A tyrosine on a helix, with small and aliphatic residues around it, is the landmark of this site on a bacterial DNA-binding response regulator. The binder is a 66-residue miniprotein that meets it with two helices.

Target sequence: MNKLRIKPRTIALMDSHPLTLSGLSYLVKSIDTTCDIRMEETSLGRIAEGLMYQSVDILITDLHGSQETVAAGQEILQRLSLQFPQLIIVVYTLCNDADKLKKLLKFGNISLIARGESPVITDDLFRHALARKKVLSPLICCALAEPTEKNHRARLRLTQSEDEIIKYLLNGMSLSQIAELKNLSIKTVSAHKCNVMRKLHITTDAELFLQLKSGM

Starting binder sequence: SDDDIDVDLNDSEYKIVKKLLKAVAFMALEVGMMEETPETRKISKILLRLMKILQKLIDRYRRRNR

Structure prediction before any mutation:
Amino acid sequence: MNKLRIKPRTIALMDSHPLTLSGLSYLVKSIDTTCDIRMEETSLGRIAEGLMYQSVDILITDLHGSQETVAAGQEILQRLSLQFPQLIIVVYTLCNDADKLKKLLKFGNISLIARGESPVITDDLFRHALARKKVLSPLICCALAEPTEKNHRARLRLTQSEDEIIKYLLNGMSLSQIAELKNLSIKTVSAHKCNVMRKLHITTDAELFLQLKSGM
Amino acid sequence: SDDDIDVDLNDSEYKIVKKLLKAVAFMALEVGMMEETPETRKISKILLRLMKILQKLIDRYRRRNR
């Protein structure tokens, strides 16, 4: 059975703190024991140099390392995203600067996970990211959202159930957590979320959080 | 040395140790966000050691059960 496994996922890790690198390494291996961690660096410049000589499937990184400014780090990330379109970049950061985060969201291969998420949410987000799914953590959705008059009026047309579900989502709860709290099936909670998205003409979770947080 | 753990896990203990390693990894991520002090440096060393030990126990179980 193990002999039939397609190539293990290859991982690069970047964070300015060695403890964080170790924590990420063990977390990733706890999710998928076959992951091959090829690079662990404390600067994005060293990651960029390493990628000249070997490819990886996934880079998990902060916005900058110990040897560069935030602006320089962001420029390196954007360059890596364009130069390696198959590279999945997972930003794991304390940054709450909405302008910096919005610029990164324009890149299709960049996912964003906030370091302030609970362990349960963080584990789920990394599981999806390692499965090559784009992720955007709820705390970052909240940081990006701004109230608008349009979103407030649309929010007023939601059913009571839809409004309750959206409030819990905006507070960072997963669909599973909401289902447990409300004693509903995940299917029912998902249906309420889909109905909200249809009413607001929204197609992505990022749009949902940005539009509804802005209307609050 | 402290790294040479001569303990074999049964199936139940293996499940517990996997959960424990994940919990310690999250503690490492939490401490890694904190301001560096002599206290957090000491805790960091403890967490690094613990993760290494727990991983060795897991790896030993997996080798025995291949």

All structures and effects on binding described here are computed, reflecting how a structure prediction model judges the interface, and none is measured. Each variant is made from the current lead, initially the starting binder. Residues belong to the binder unless marked as the target's.

## Variant 1

K22Y, A25G, L29V and M51Y come together. K22 forms a salt bridge with target D123, near target R127, and A25 grazes target G23, Y26 and L27. L29 nestles among target T20, G23, L24 and Y92, with a backbone hydrogen bond to target R115, while M51 rests on target S22 and Y26.

Against the target, this variant is predicted to perform far worse than the current lead. No reliable binding mode emerges, possibly because the salt bridge is removed while the nonpolar side chains at 25 and 29 shrink.

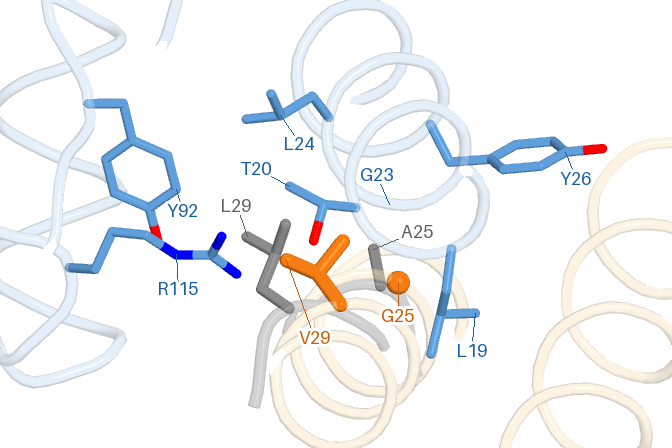
L29V and A25G are overlaid on the lead's pose near target G23, Y26 and Y92, with old side chains gray, new ones orange and target residues blue. The close-ups each come from a single predicted structure, whose polar contacts are dashed; the text goes by what most predictions agree on, which may be fewer bonds.

## Variant 2

K22E reverses the charge facing target D123, and A25L enlarges a side chain beside target G23. M51S and R62K replace residues touching target Y26 and T33, respectively.

Were the binder to take on these substitutions, the expected result would be a large loss of binding. Its placement becomes uncertain. Repulsion between E22 and target D123 and crowding at position 25 are both plausible causes.

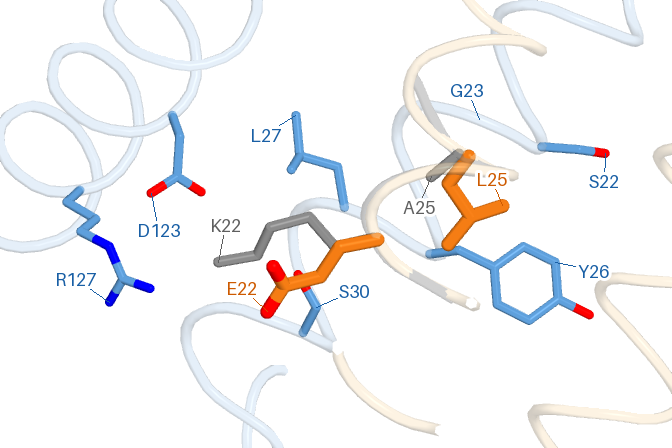
A25L and K22E are overlaid on the lead's pose beside target G23, Y26, D123 and R127.

## Variant 3

K22S alters the partner of target D123, and L29T the leucine reaching target Y92. L48H and R62S replace residues lying against target L19 and T33, respectively.

Relative to the current lead, these changes make a much poorer predicted binder. S22 and H48 hydrogen-bond to target D123 and S22, respectively, and T29 makes a backbone hydrogen bond with target T20. However, T29 misses target Y92 and R115, S62 has no stable partner, and F26 leaves target L27 and D123. The new polar contacts apparently cannot repay the lost packing and charge pairing.

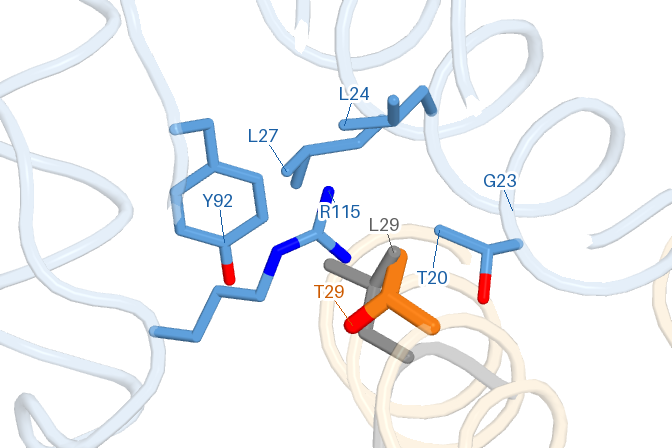
L29T is shown among target T20, G23, L24 and Y92.

## Variant 4

A25R changes the alanine near target G23, and F26L the ring lying on target L27, P119, T122 and D123. M33N replaces a contact with target L94 and R115, and R62N one with target T33.

Predicted binding strength for this variant is far lower than for the current lead. Without a dependable structure the cause is unclear, though arginine may be too bulky at 25 and asparagine too polar at 33.

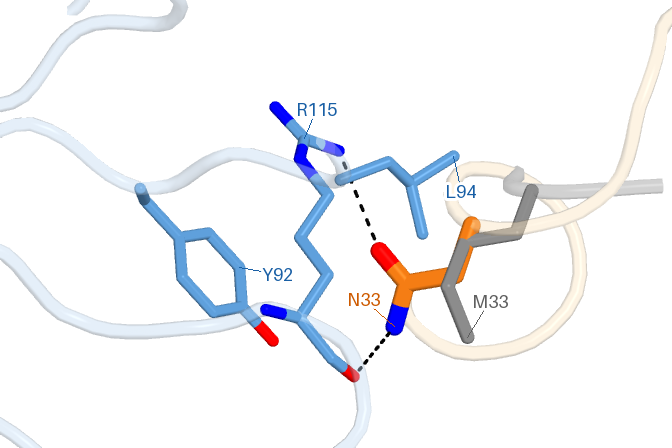
M33N is shown with target Y92, L94 and R115.

## Variant 5

L21E and M51I change two neighbors of target Y26. G32D replaces a glycine skimming target H17, L19, T20 and R115, and S44Q a serine against target L19.

Against the target, the variant performs far worse in the prediction than the current lead. The binder finds no convincing position. One possible cost is putting carboxylates, which favor water, against the target's aromatic and aliphatic surface.

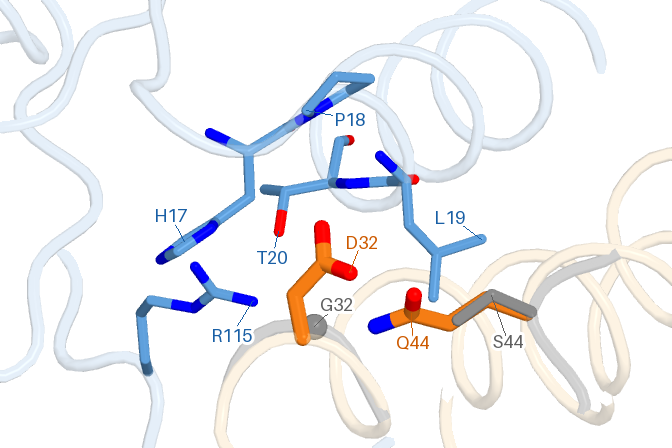
G32D and S44Q are overlaid on the lead's pose near target H17, L19, T20 and R115.

## Variant 6

L21Q and Q55Y replace residues touching target Y26, while L48Y and R62K alter contacts with target L19 and T33, respectively.

Adopting these substitutions would bring a predicted loss of binding. Y48 hydrogen-bonds to the backbone of target P18 and L19, and Y55 lies along target Y26 and K29, but Q21 and K62 keep only faint contact. The loosened grip may outweigh what the tyrosines add, although the effects cannot be separated.

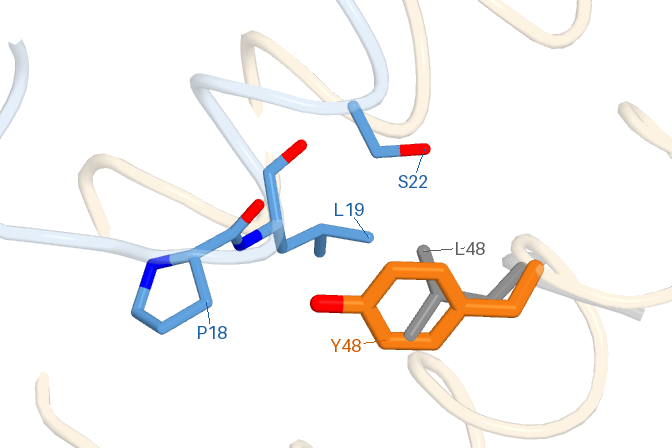
L48Y is shown beside target P18, L19 and S22.

## Variant 7

L21Y and K52R change a firm and a marginal contact with target Y26. K22R swaps the base paired with target D123, and A28Q lengthens a side chain resting on target L19.

Compared with the current lead, the result is modelled as a far poorer binder. No trustworthy complex is available to explain this, but larger residues at 21 and 28 could hold the first helix away from the target.

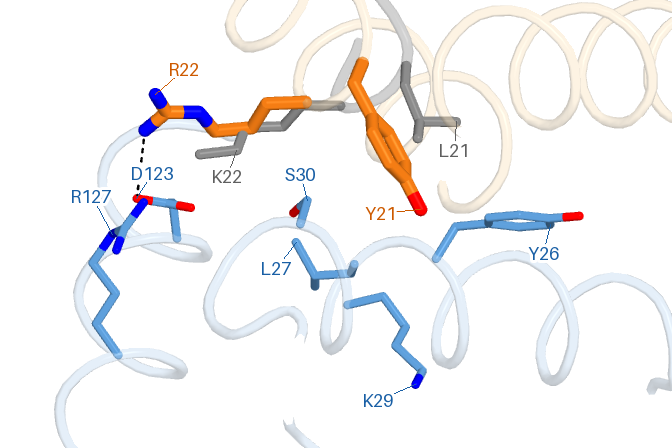
K22R and L21Y are shown with target Y26, S30, D123 and R127.

## Variant 8

L29V shortens the leucine among target T20, G23, L24 and Y92, and L48I reshapes a contact with target L19. M51L replaces the methionine on target S22 and Y26, and K52G removes a side chain brushing that tyrosine.

Computed binding strength seems far lower than for the current lead. V29 loses target T20 and the hydrogen bond with target R115, L51 loses target S22, and L21 comes off target Y26. I48 still meets target L19. Valine may fill the hollow at 29 less well, and both it and glycine favor helices less than the residues they replace.

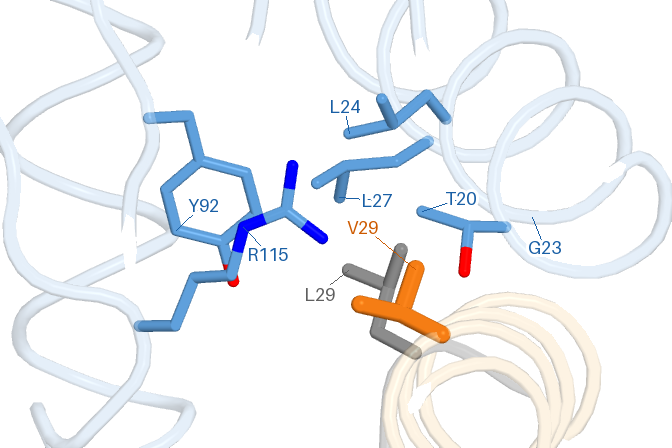
L29V is shown among target T20, G23, L24, Y92 and R115.

## Variant 9

K22Y removes the charge facing target D123, while A28I, S44I and L48R enlarge residues clustered on target L19.

This variant is expected to perform far worse against the target than the current lead. Its bound arrangement is unresolved. Crowding around target L19 may compound the loss of the salt bridge.

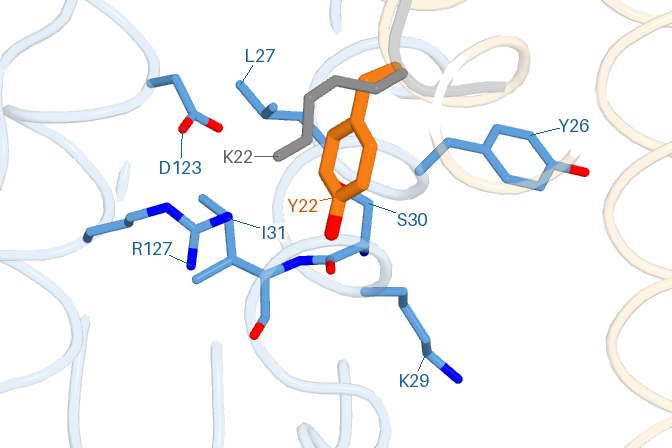
K22Y is overlaid on the lead's pose near target S30, D123 and R127.

## Variant 10

F26S and L29E make polar the residues that reach target P119 and Y92, respectively. M51W enlarges a neighbor of target Y26, and R62S shortens one of target T33.

Were the binder to carry these changes, a large loss of binding would be expected. No credible docking is found, plausibly because serine leaves nonpolar surface uncovered and glutamate is costly to bury.

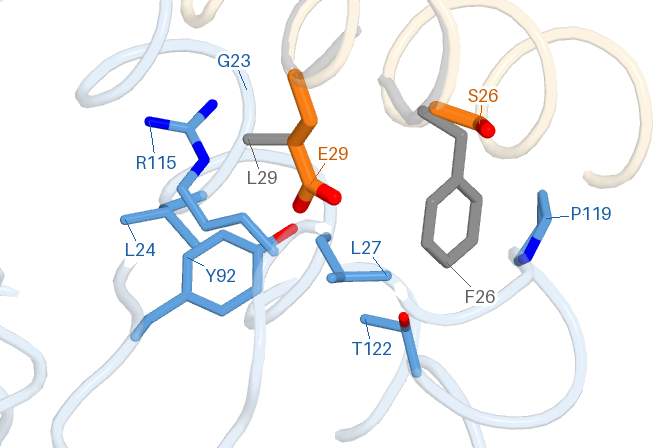
L29E and F26S are overlaid on the lead's pose among target L24, L27, Y92 and P119.

## Variant 11

V31A trims a contact with target L19, and M33I replaces the methionine on target L94 and R115. M51L and Q55Y change two residues against target Y26.

Relative to the current lead, these substitutions give a roughly equivalent predicted binder, and they are not kept. I33 retains both partners, L51 stays on target Y26, and Y55 spans target Y26 and K29, whereas A31 only grazes target L19. Small gains and losses may cancel at positions that tolerate these largely nonpolar replacements.

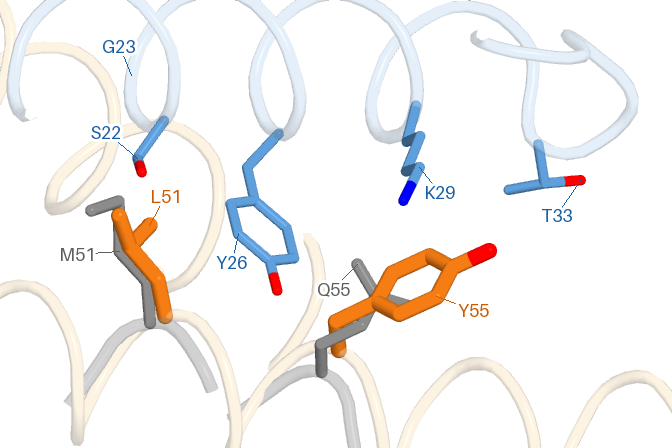
M51L and Q55Y are shown with target S22, Y26 and K29.

## Variant 12

L29M replaces the leucine beside target L24 and Y92. L21Y and M51E change close neighbors of target Y26, and K52E a looser one.

Modelled binding strength falls far below that of the current lead. The binder cannot be placed with confidence. Two new acids near target Y26 may be unfavorable, and flexible methionine may not reproduce leucine's fit.

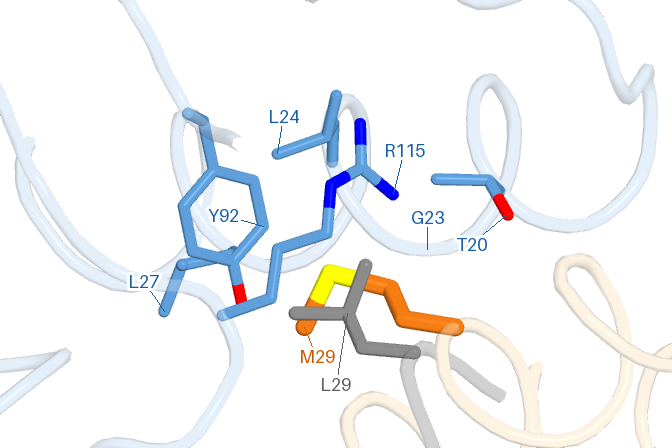
L29M is shown among target G23, L24, L27 and Y92.

## Variant 13

K18R changes a residue with no stable target contact, and F26L the ring on target L27, P119, T122 and D123. G32A adds a methyl group near target L19 and T20, and S44G removes a side chain touching target L19.

Against the target, this variant is predicted to perform better than the current lead, and all four substitutions carry forward. R18 hydrogen-bonds to the backbone of target S30 and leans on target T33. L26 keeps the ring's partners, and A32 settles against target L19 and T20. Together with closer contacts from L21, K22 and A25, these gains probably outweigh the weak contact at G44 and the lost links from L29 to target R115 and from M33 to target L94. No single substitution can be credited.

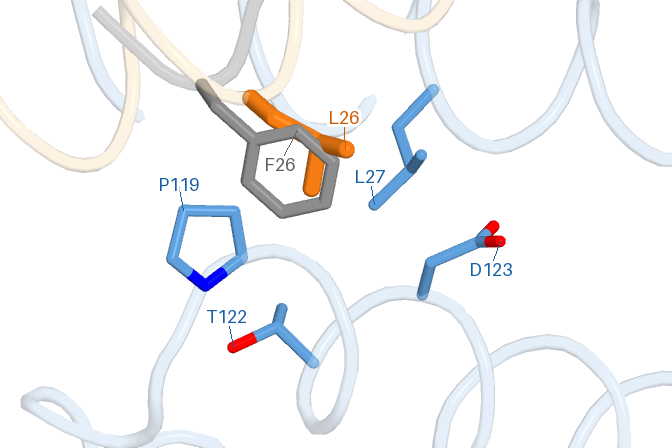
F26L is shown with target L27, P119, T122 and D123.

## Variant 14

R18Q replaces the arginine at target S30 and T33, and K22R the lysine paired with target D123. A25V enlarges a residue now against target Y26 and L27, and M33K adds charge where methionine meets target R115 and G116.

Taking on these changes would cause a large predicted loss of binding. R22 keeps the salt bridge and K33 hydrogen-bonds to the backbone of target R115, but Q18 disengages. V25 adds target G23, while L21, L26 and L29 lose target Y26, L27 and Y92, respectively. This pattern suggests that valine may prop the helix away from the surface.

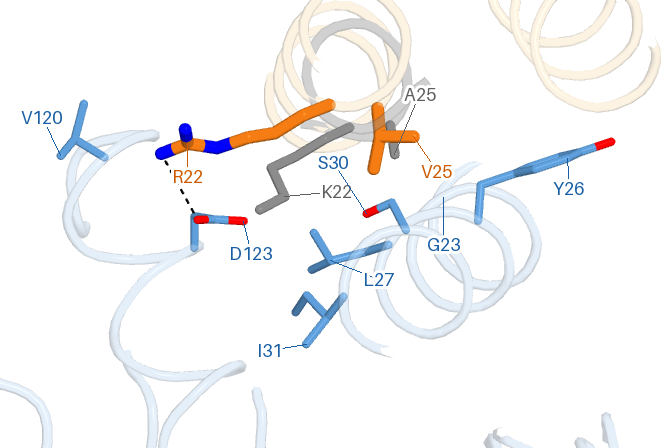
K22R and A25V are shown with target G23, Y26, L27 and D123.

## Variant 15

L26V shortens the leucine spanning target L27, P119, T122 and D123, and R62K replaces an arginine bonded to the backbone of target T33. Y14F and K52R alter glancing contacts with target T33 and Y26, respectively.

Relative to the current lead, the changes make a poorer binder in the prediction. K62 preserves the hydrogen bond, R52 stays peripheral, and F14 has no lasting contact. V26 reaches only target P119, which E30 no longer touches, so insufficient reach at 26 is a likely contributor.

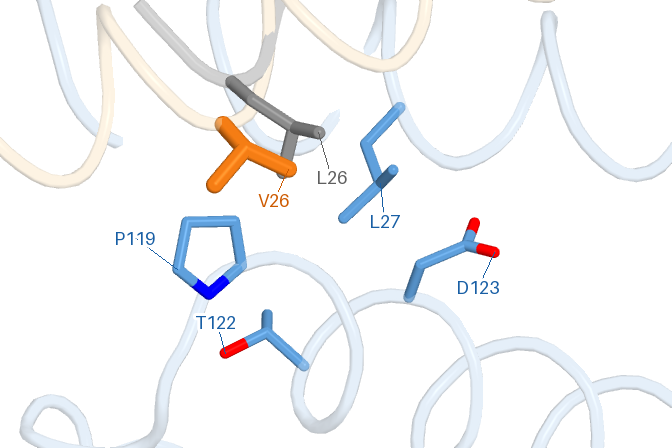
L26V is shown with target L27, P119, T122 and D123.

## Variant 16

L9I and E35P change loop residues without stable target contacts. M33L replaces the methionine on target R115 and G116, and L48V shortens a contact with target L19.

Predicted binding strength seems higher than for the current lead, and all four substitutions are kept. L33 lies against target L94 and R115, V48 only brushes target L19 and S22, and K22 leaves target S30. I9 and P35 remain outside the interface. Renewed packing with target L94 may help, as may a loop stiffened by proline, but the contacts do not settle the cause.

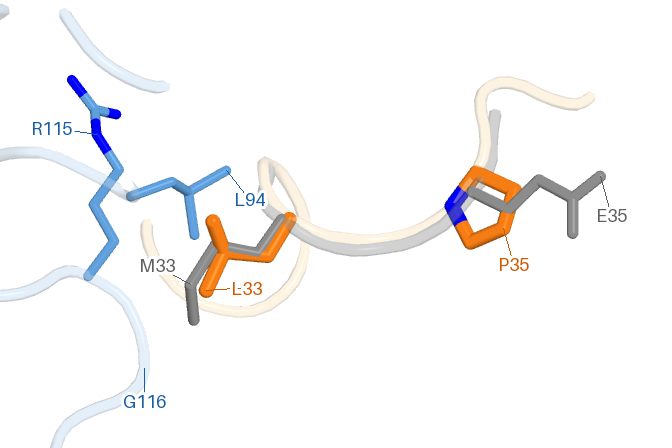
M33L and E35P are shown with target L94, R115 and G116.

## The resulting design

Variant 16 is the best design overall, with a confidently modelled interface and better predicted binding than the start. It carries L9I, K18R, F26L, G32A, M33L, E35P, S44G and L48V.

Final binder sequence: SDDDIDVDINDSEYKIVRKLLKAVALMALEVALMPETPETRKIGKILVRLMKILQKLIDRYRRRNR

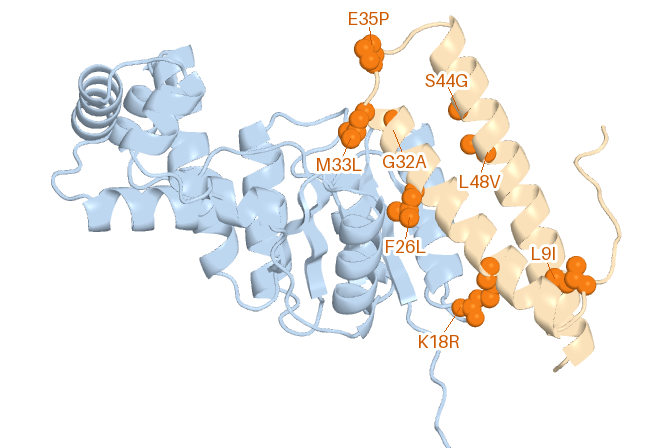
The final complex has the target in pale blue and the binder in pale orange, with side chains that differ from the start as orange spheres.

Because substitutions always come in groups, preferences at single positions are inferences. The predictions favor a close-fitting, largely nonpolar first helix, with leucine at 29 reaching target L24 and Y92, leucine at 26 covering target L27, P119 and T122, and a hydrophobic residue at 33 beside target L94 and R115. Alanine suits the close approaches at 25, 28 and 32. Around this core, L21, M51 and Q55 surround target Y26, K22 pairs with target D123, and arginines at 18 and 62 reach the target's backbone at S30 and T33.

The predictions disfavor bulk at 25 and 28, short side chains at 26, polar ones at 33, and acids facing target L19 or Y26. Every variant that replaces L21, K22, A25, A28 or L29 is predicted to bind less well, so these are best retained, whereas positions 31, 44, 48, 51 and 55 leave some room for change.